# Interface edits in a minibinder against a lipoyl-binding domain-containing protein

The target is a lipoyl-binding domain-containing protein from Propionibacteriaceae.

Target sequence: MAITAITMPKWGMTMQEGEFTEWNVAEGDTVAVEDNLGGISSDKIEGELPSPAAGVIRRLIAEPGQSYEVGALLGVIADADTPDAEIEAFIAQHG

Starting binder sequence: PSPRAVNMLTQAINDHPADGGRITHAYPGDLFDLADELKDAPPDDRKRIDLFTKELQDALRKGEKDVAVLRSLADKLFDAIVQAVLNQ

A model of the two together, with the target as the first chain:
């Protein structure tokens, strides 16, 4: 099973960063594709962050109230039984 | 018409084909960027852009999930933008 990055989305061709406003999930939660993970706000658009994959929320990295560049790692989805070492390696490689 | 607005419109068309089915926030985001580029459009064009921008922004903030509703709102804004570009 693949490990999936939750990343700051690009909502518009001029968007370079967005504010992460809140998590609506907790580590250990099972999510489906398109589930509401939290909130994103930019200067032109505010909306729900949809889950890119089904799986378990293994890491919540982004802090509410902070801004992140497009593509920044906000969290990690994987199977419940994926070893923590693989999660840590994925985070280190993503960046 | 503004070369920057024309280039942005061309990019939005290429990036968001009409038969895509699912709509992401990237399409509305591109439309909102275009709306900002057209802030000096004629008053009637500006009014339509502002109205449809607000309607789409509100739907996204409320978490609207119906693809047909989102597509309809986005297409209304797209049409207003195209008209404003043509009227410049």
């Amino acid at each position: 099973m693949a490990i999936t990055a939750i990343t700051m989305p690009k909502w518009g061709m001029t968007m370079q960063e967005g504010e992460f406003t809140e998590w609506n999930v907790a580590e250990g939660d099972t999510v489906a594709v398109e589930d509401n993970l939290g909130g994103i706000s930019s200067d032109k658009i505010e909306g729900e962050l949809p889950s890119p994959a089904a799986g378990v929320i293994r890491r919540l990295i982004a802090e509410p109230g902070q801004s992140y560049e497009v593509g920044a790692l906000l969290g990690v989805i994987a199977d419940a039984d994926t070893p923590d070492a693989e999660i840590e390696a994925f985070i280190a490689q993503h960046g | 018409p503004s070369p920057r607005a024309v280039n942005m419109l061309t990019q939005a068309i290429n990036d968001h084909p009409a038969d895509g089915g699912r709509i992401t926030h990237a399409y509305p985001g591109d439309l909102f960027d275009l709306a900002d580029e057209l802030k000096d459009a004629p008053p009637d064009d500006r009014k339509r852009i502002d109205l449809f921008t607000k309607e789409l922004q509100d739907a996204l903030r409320k978490g609207e999930k119906d693809v047909a509703v989102l597509r309809s709102l986005a297409d209304k804004l797209f049409d207003a933008i195209v008209q404003a570009v043509l009227n410049q």

Every complex described here is a computed model, and every outcome is a prediction rather than a measurement.

## Trial 1: Met8Ala, Arg22Met and Arg61Lys

The starting design is the first reference, the running best to which edits are made and compared. Its Met8 rests against target Met13, its Arg22 forms a salt bridge with target Glu34, and its Arg61 meets target Glu46 through packing and a backbone hydrogen bond. With Met8Ala, Arg22Met and Arg61Lys, computed binding goes down sharply. No reliable pose emerges. Lost packing and charge pairing may contribute, but no single edit can be blamed.

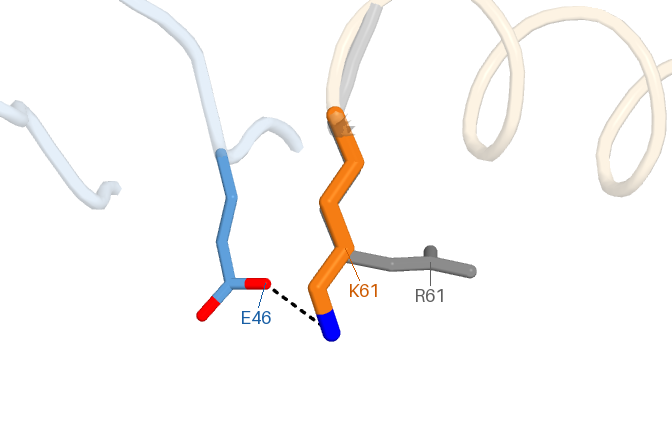
Arg61Lys beside target Glu46, with the old side chain in gray, the new one in orange and the target in blue. Throughout, dashed lines are the polar contacts of just the one model drawn; the text counts only contacts that most of the models share.

## Trial 2: Arg22Lys

Arg22Lys changes the binder loop residue paired with target Glu34. The edit is predicted to be neutral and is not kept. Lysine forms the same salt bridge, suggesting that either positive side chain serves.

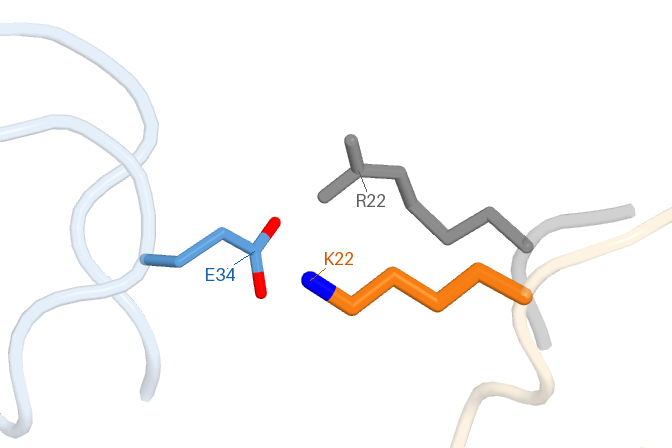
Arg22Lys beside target Glu34.

## Trial 3: Asp33Gln

Asp33, in binder helix 2, nestles against target Gly12, Met13, Thr14 and Lys44. It hydrogen bonds to the backbone of Met13 and Thr14 and to the Thr14 side chain, and forms a salt bridge with Lys44. Asp33Gln is predicted to be strongly deleterious, and the binder cannot be placed with confidence. Glutamine, longer and uncharged, probably cannot reproduce this compact network.

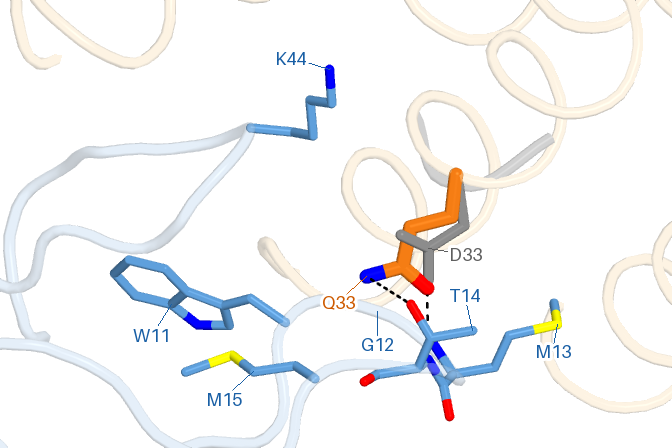
Asp33Gln with target Trp11 through Met15 and Lys44.

## Trial 4: Asp33Pro, Asp36Gln and Gln57Leu

Asp33Pro, Asp36Gln and Gln57Leu replace binder residues that converge on target Lys44: the aspartates pair with its charge, and Gln57 hydrogen bonds to its backbone. The variant greatly underperforms in silico and has no dependable pose. The new side chains cannot supply those interactions, and proline may also distort helix 2.

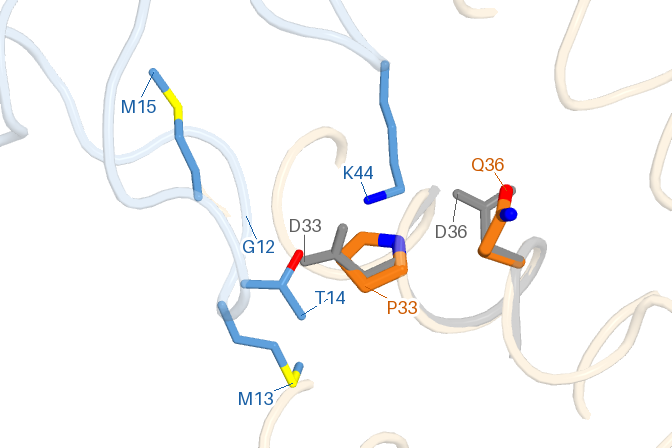
Asp33Pro and Asp36Gln laid onto the earlier design's pose, with target Gly12 through Met15 and Lys44.

## Trial 5: His25Phe

His25Phe swaps the helix 2 ring that lies against target Trp11 and Ile45. Computed binding goes down, leaving the starting design as the reference. The variant's placement is uncertain, but aromaticity alone seems insufficient; histidine's smaller size or polarity may matter.

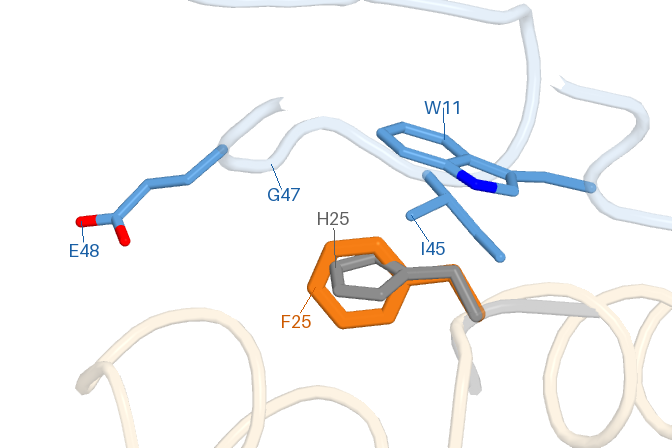
His25Phe with target Trp11, Ile45, Gly47 and Glu48.

## Trial 6: Asp15Ser, Gln57Arg and Ala68Asp

Binder Gln57, in helix 3, hydrogen bonds to the backbone of target Lys44, while Asp15 in helix 1 and Ala68 in helix 4 make no lasting contact. Together, Asp15Ser, Gln57Arg and Ala68Asp are predicted to be beneficial, and the variant becomes the reference.

Arg57 keeps the hydrogen bond, and the other two positions stay off the interface. Binder Arg61 loses its backbone hydrogen bond to target Glu46 but engages it through a salt bridge. Altered electrostatics could explain the gain, though the contacts do not single out a cause.

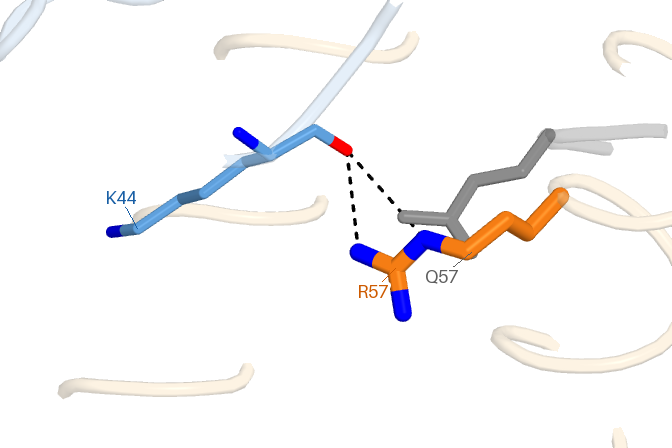
Gln57Arg beside target Lys44.

## Trial 7: Arg22Lys, Leu56Ala and Arg61Lys

Binder Arg22 and Arg61 pair with target Glu34 and Glu46, respectively, whereas Leu56 in helix 3 has no consistent target partner. Combining Arg22Lys, Leu56Ala and Arg61Lys is predicted to be strongly deleterious. No convincing complex forms, so the cause is unclear. Weaker charge pairing might compound a loss of packing within the binder.

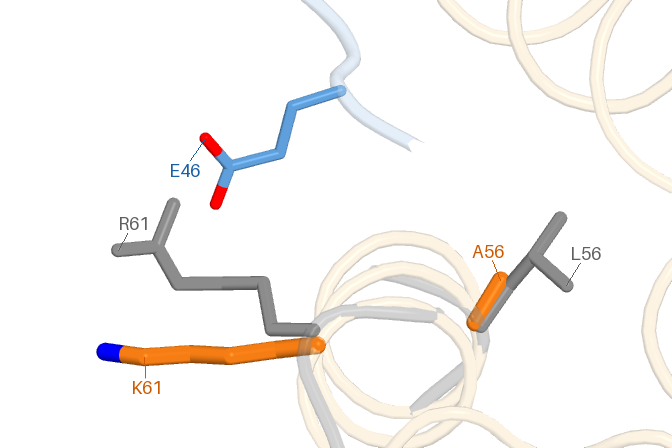
Arg61Lys and Leu56Ala laid onto the earlier design's pose, with target Glu46.

## Trial 8: Gln11Glu, His25Pro and Arg61Lys

In the reference, Gln11 touches target Met13, His25 sits against target Trp11, Ile45 and Gly47, and Arg61 pairs with target Glu46. The variant carrying Gln11Glu, His25Pro and Arg61Lys underperforms in silico. Glu11 keeps its contact, Pro25 loses Gly47, and Lys61 only grazes Glu46. Either loss could contribute, as could proline's constraint on the helix.

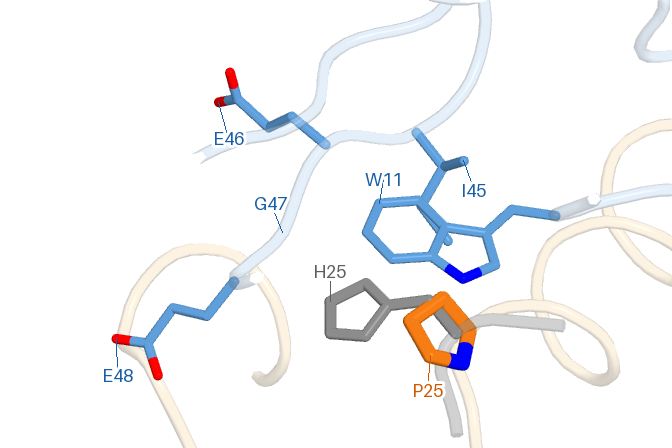
His25Pro with target Trp11 and Ile45 through Glu48.

## Trial 9: Arg61Lys

Arg61Lys alone shortens the helix 3 side chain paired with target Glu46. Computed binding is essentially unchanged, and the reference stands. Lysine scarcely reaches Glu46, so this salt bridge appears dispensable here.

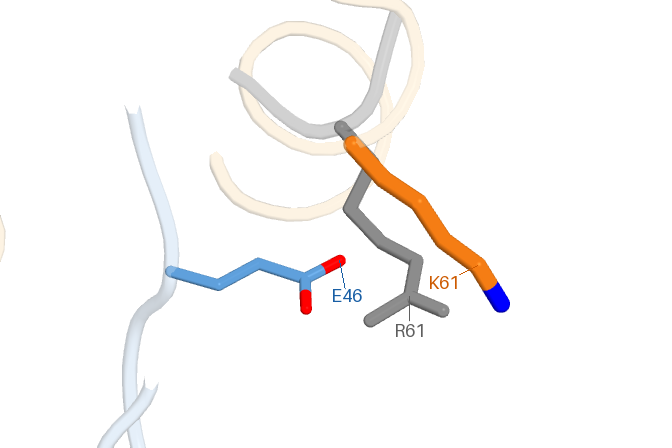
Arg61Lys beside target Glu46.

## Trial 10: Gln11Glu

Gln11Glu puts a charge on the helix 1 residue touching target Met13. It is predicted to be neutral and is not adopted. Glutamate, similar in shape, preserves the packing. With Arg61Lys also neutral alone, His25Pro becomes the likeliest source of the decline in trial 8.

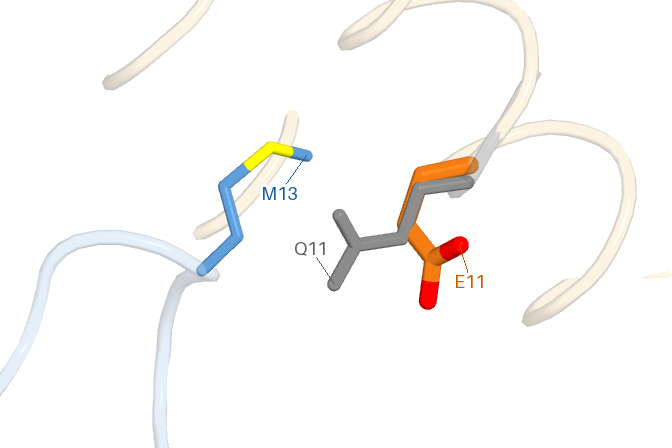
Gln11Glu beside target Met13.

## Trial 11: Pro43Asp

Pro43Asp alters a helix 3 residue with no persistent target contact. The variant performs much like the reference in silico and is set aside. Aspartate also stays clear of the target, which probably explains the indifference.

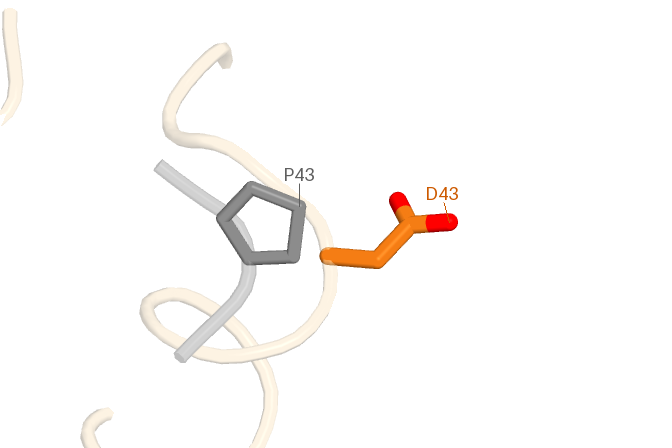
Pro43Asp, with no target residue near enough to be drawn.

## Trial 12: Pro28Phe

Pro28Phe replaces a helix 2 proline that only brushes target Ile45. Computed binding goes up markedly, and this variant becomes the reference. Phenylalanine also makes only glancing contact with Ile45, so the contacts do not explain the gain. Removing proline or adding a large nonpolar ring may help settle the helix that presents binder His25, Asp30, Phe32 and Asp33.

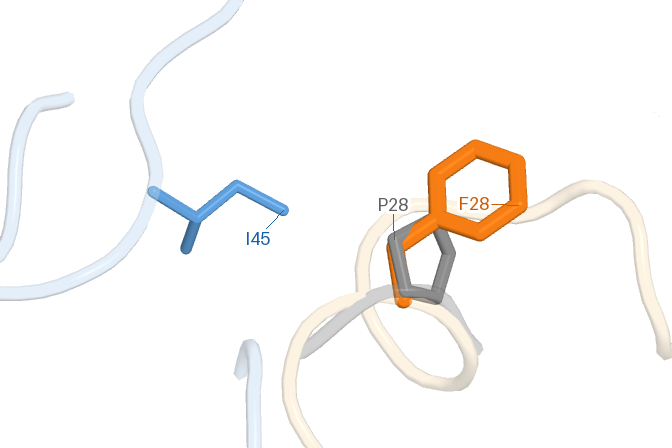
Pro28Phe beside target Ile45.

## Trial 13: Ala26Tyr, Phe32Val and Asp33Ile

Binder Ala26 skims target Lys10, Trp11 and Gly12, Phe32 lies against target Lys44 and Ile45, and Asp33 holds its polar network with target Met13, Thr14 and Lys44. With Ala26Tyr, Phe32Val and Asp33Ile, the design underperforms in silico by a wide margin.

Tyr26 gains packing against target Lys10 and Met13 and a backbone hydrogen bond with Gly12, and Val32 keeps both partners. Ile33, however, only grazes target Thr14 and Asp43. Loss of the aspartate network is the likeliest cause, consistent with trial 3, although the edits are not separated.

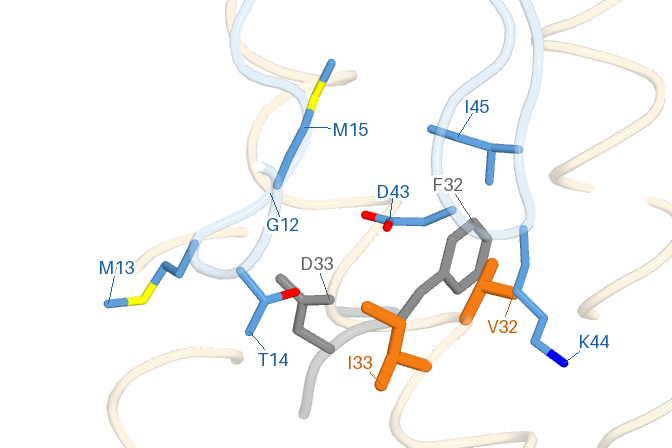
Asp33Ile and Phe32Val with target Gly12 through Met15 and Asp43 through Ile45.

## Trial 14: Gln11Glu, His25Pro and Thr53Val

Binder Gln11 contacts target Met13, His25 contacts target Trp11, Ile45 and Gly47, and Thr53 in helix 3 has no regular target partner. The combination of Gln11Glu, His25Pro and Thr53Val is predicted to be deleterious. Glu11 still meets Met13 and Val53 remains off the interface, but Pro25 retains only Trp11. That reduced packing plausibly accounts for the decline.

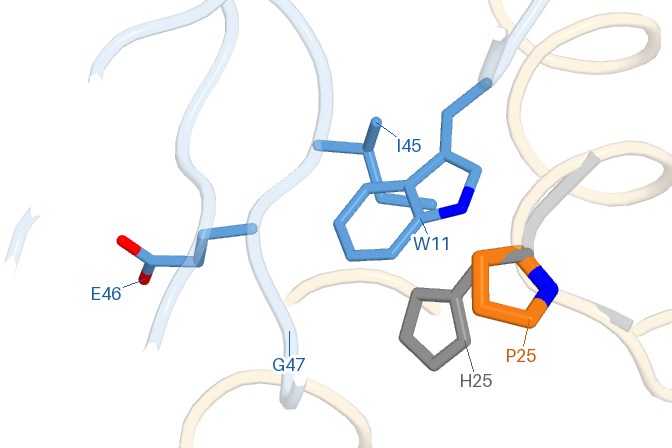
His25Pro with target Trp11 and Ile45 through Gly47.

## Trial 15: Leu56Ala

Leu56Ala trims a helix 3 side chain that lacks a stable target contact. Computed binding holds about level, and the reference is retained. Ala56 stays off the interface, while binder Asp33 and Arg57 gain packing against target Met13 and Lys44, respectively. Each edit of trial 7 is thus neutral alone, suggesting that their combination causes that decline, although the single edits are made on different references.

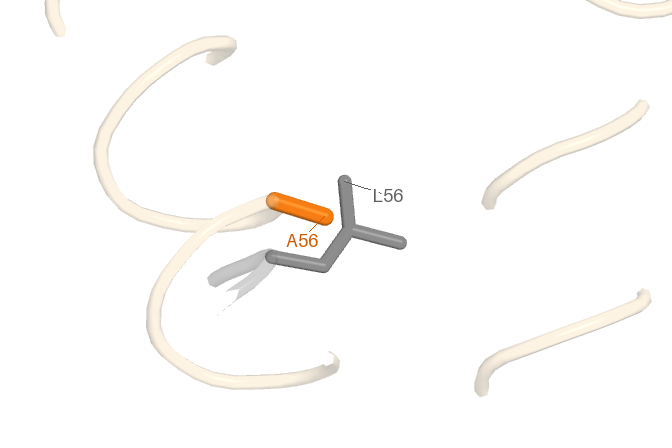
Leu56Ala, with no target residue near enough to be drawn.

## Trial 16: His25Pro, Leu51Lys and Arg61Lys

Binder His25 rests on target Trp11, Ile45 and Gly47. In helix 3, Leu51 has no lasting target contact, and Arg61 now only brushes target Glu46. With His25Pro, Leu51Lys and Arg61Lys, computed binding goes down.

Pro25 again keeps only Trp11, although binder Phe28 now settles against Ile45. Lys51 stays off the interface and Lys61 remains marginal. Every variant containing His25Pro underperforms, which implicates the proline without isolating it.

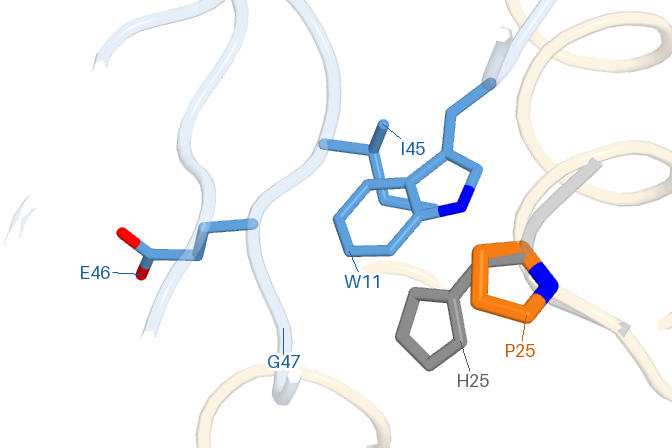
His25Pro with target Trp11 and Ile45 through Gly47.

## The final design and what the target wants

The best design overall comes from trial 12 and carries Asp15Ser, Pro28Phe, Gln57Arg and Ala68Asp. It far outperforms the starting design in silico, and its interface is predicted with confidence.

Final binder sequence: PSPRAVNMLTQAINSHPADGGRITHAYFGDLFDLADELKDAPPDDRKRIDLFTKELRDALRKGEKDVDVLRSLADKLFDAIVQAVLNQ

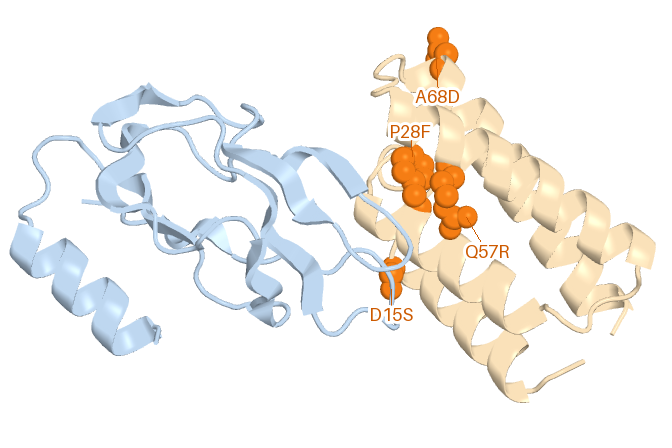
The final complex, with the target in pale blue, the binder in pale orange and side chains that differ from the start as orange spheres.

The predictions favor a binder that grips two target loop segments, Trp11 to Thr14 and Lys44 to Ile45, chiefly through helix 2. The clearest preference is for a short acidic side chain at binder position 33, linking target Met13 and Thr14 with Lys44. Histidine is favored at position 25, against target Trp11, Ile45 and Gly47. Phenylalanine is strongly preferred to proline at position 28, and Arg57 is supported only together with Ser15 and Asp68.

Other modeled contacts are less well tested. Binder Met8, Gln11 and Asp30 surround target Met13, and nonpolar Phe32 and Leu60 cover target Ile45. Acidic Asp36 and basic Lys65 complement target Lys44 and Glu48, respectively.

The predictions tolerate the single edits tried at binder positions 11, 22, 43, 56 and 61. They disfavor replacing Asp33, putting phenylalanine or, probably, proline at position 25, and assuming that edits neutral alone will stay neutral together.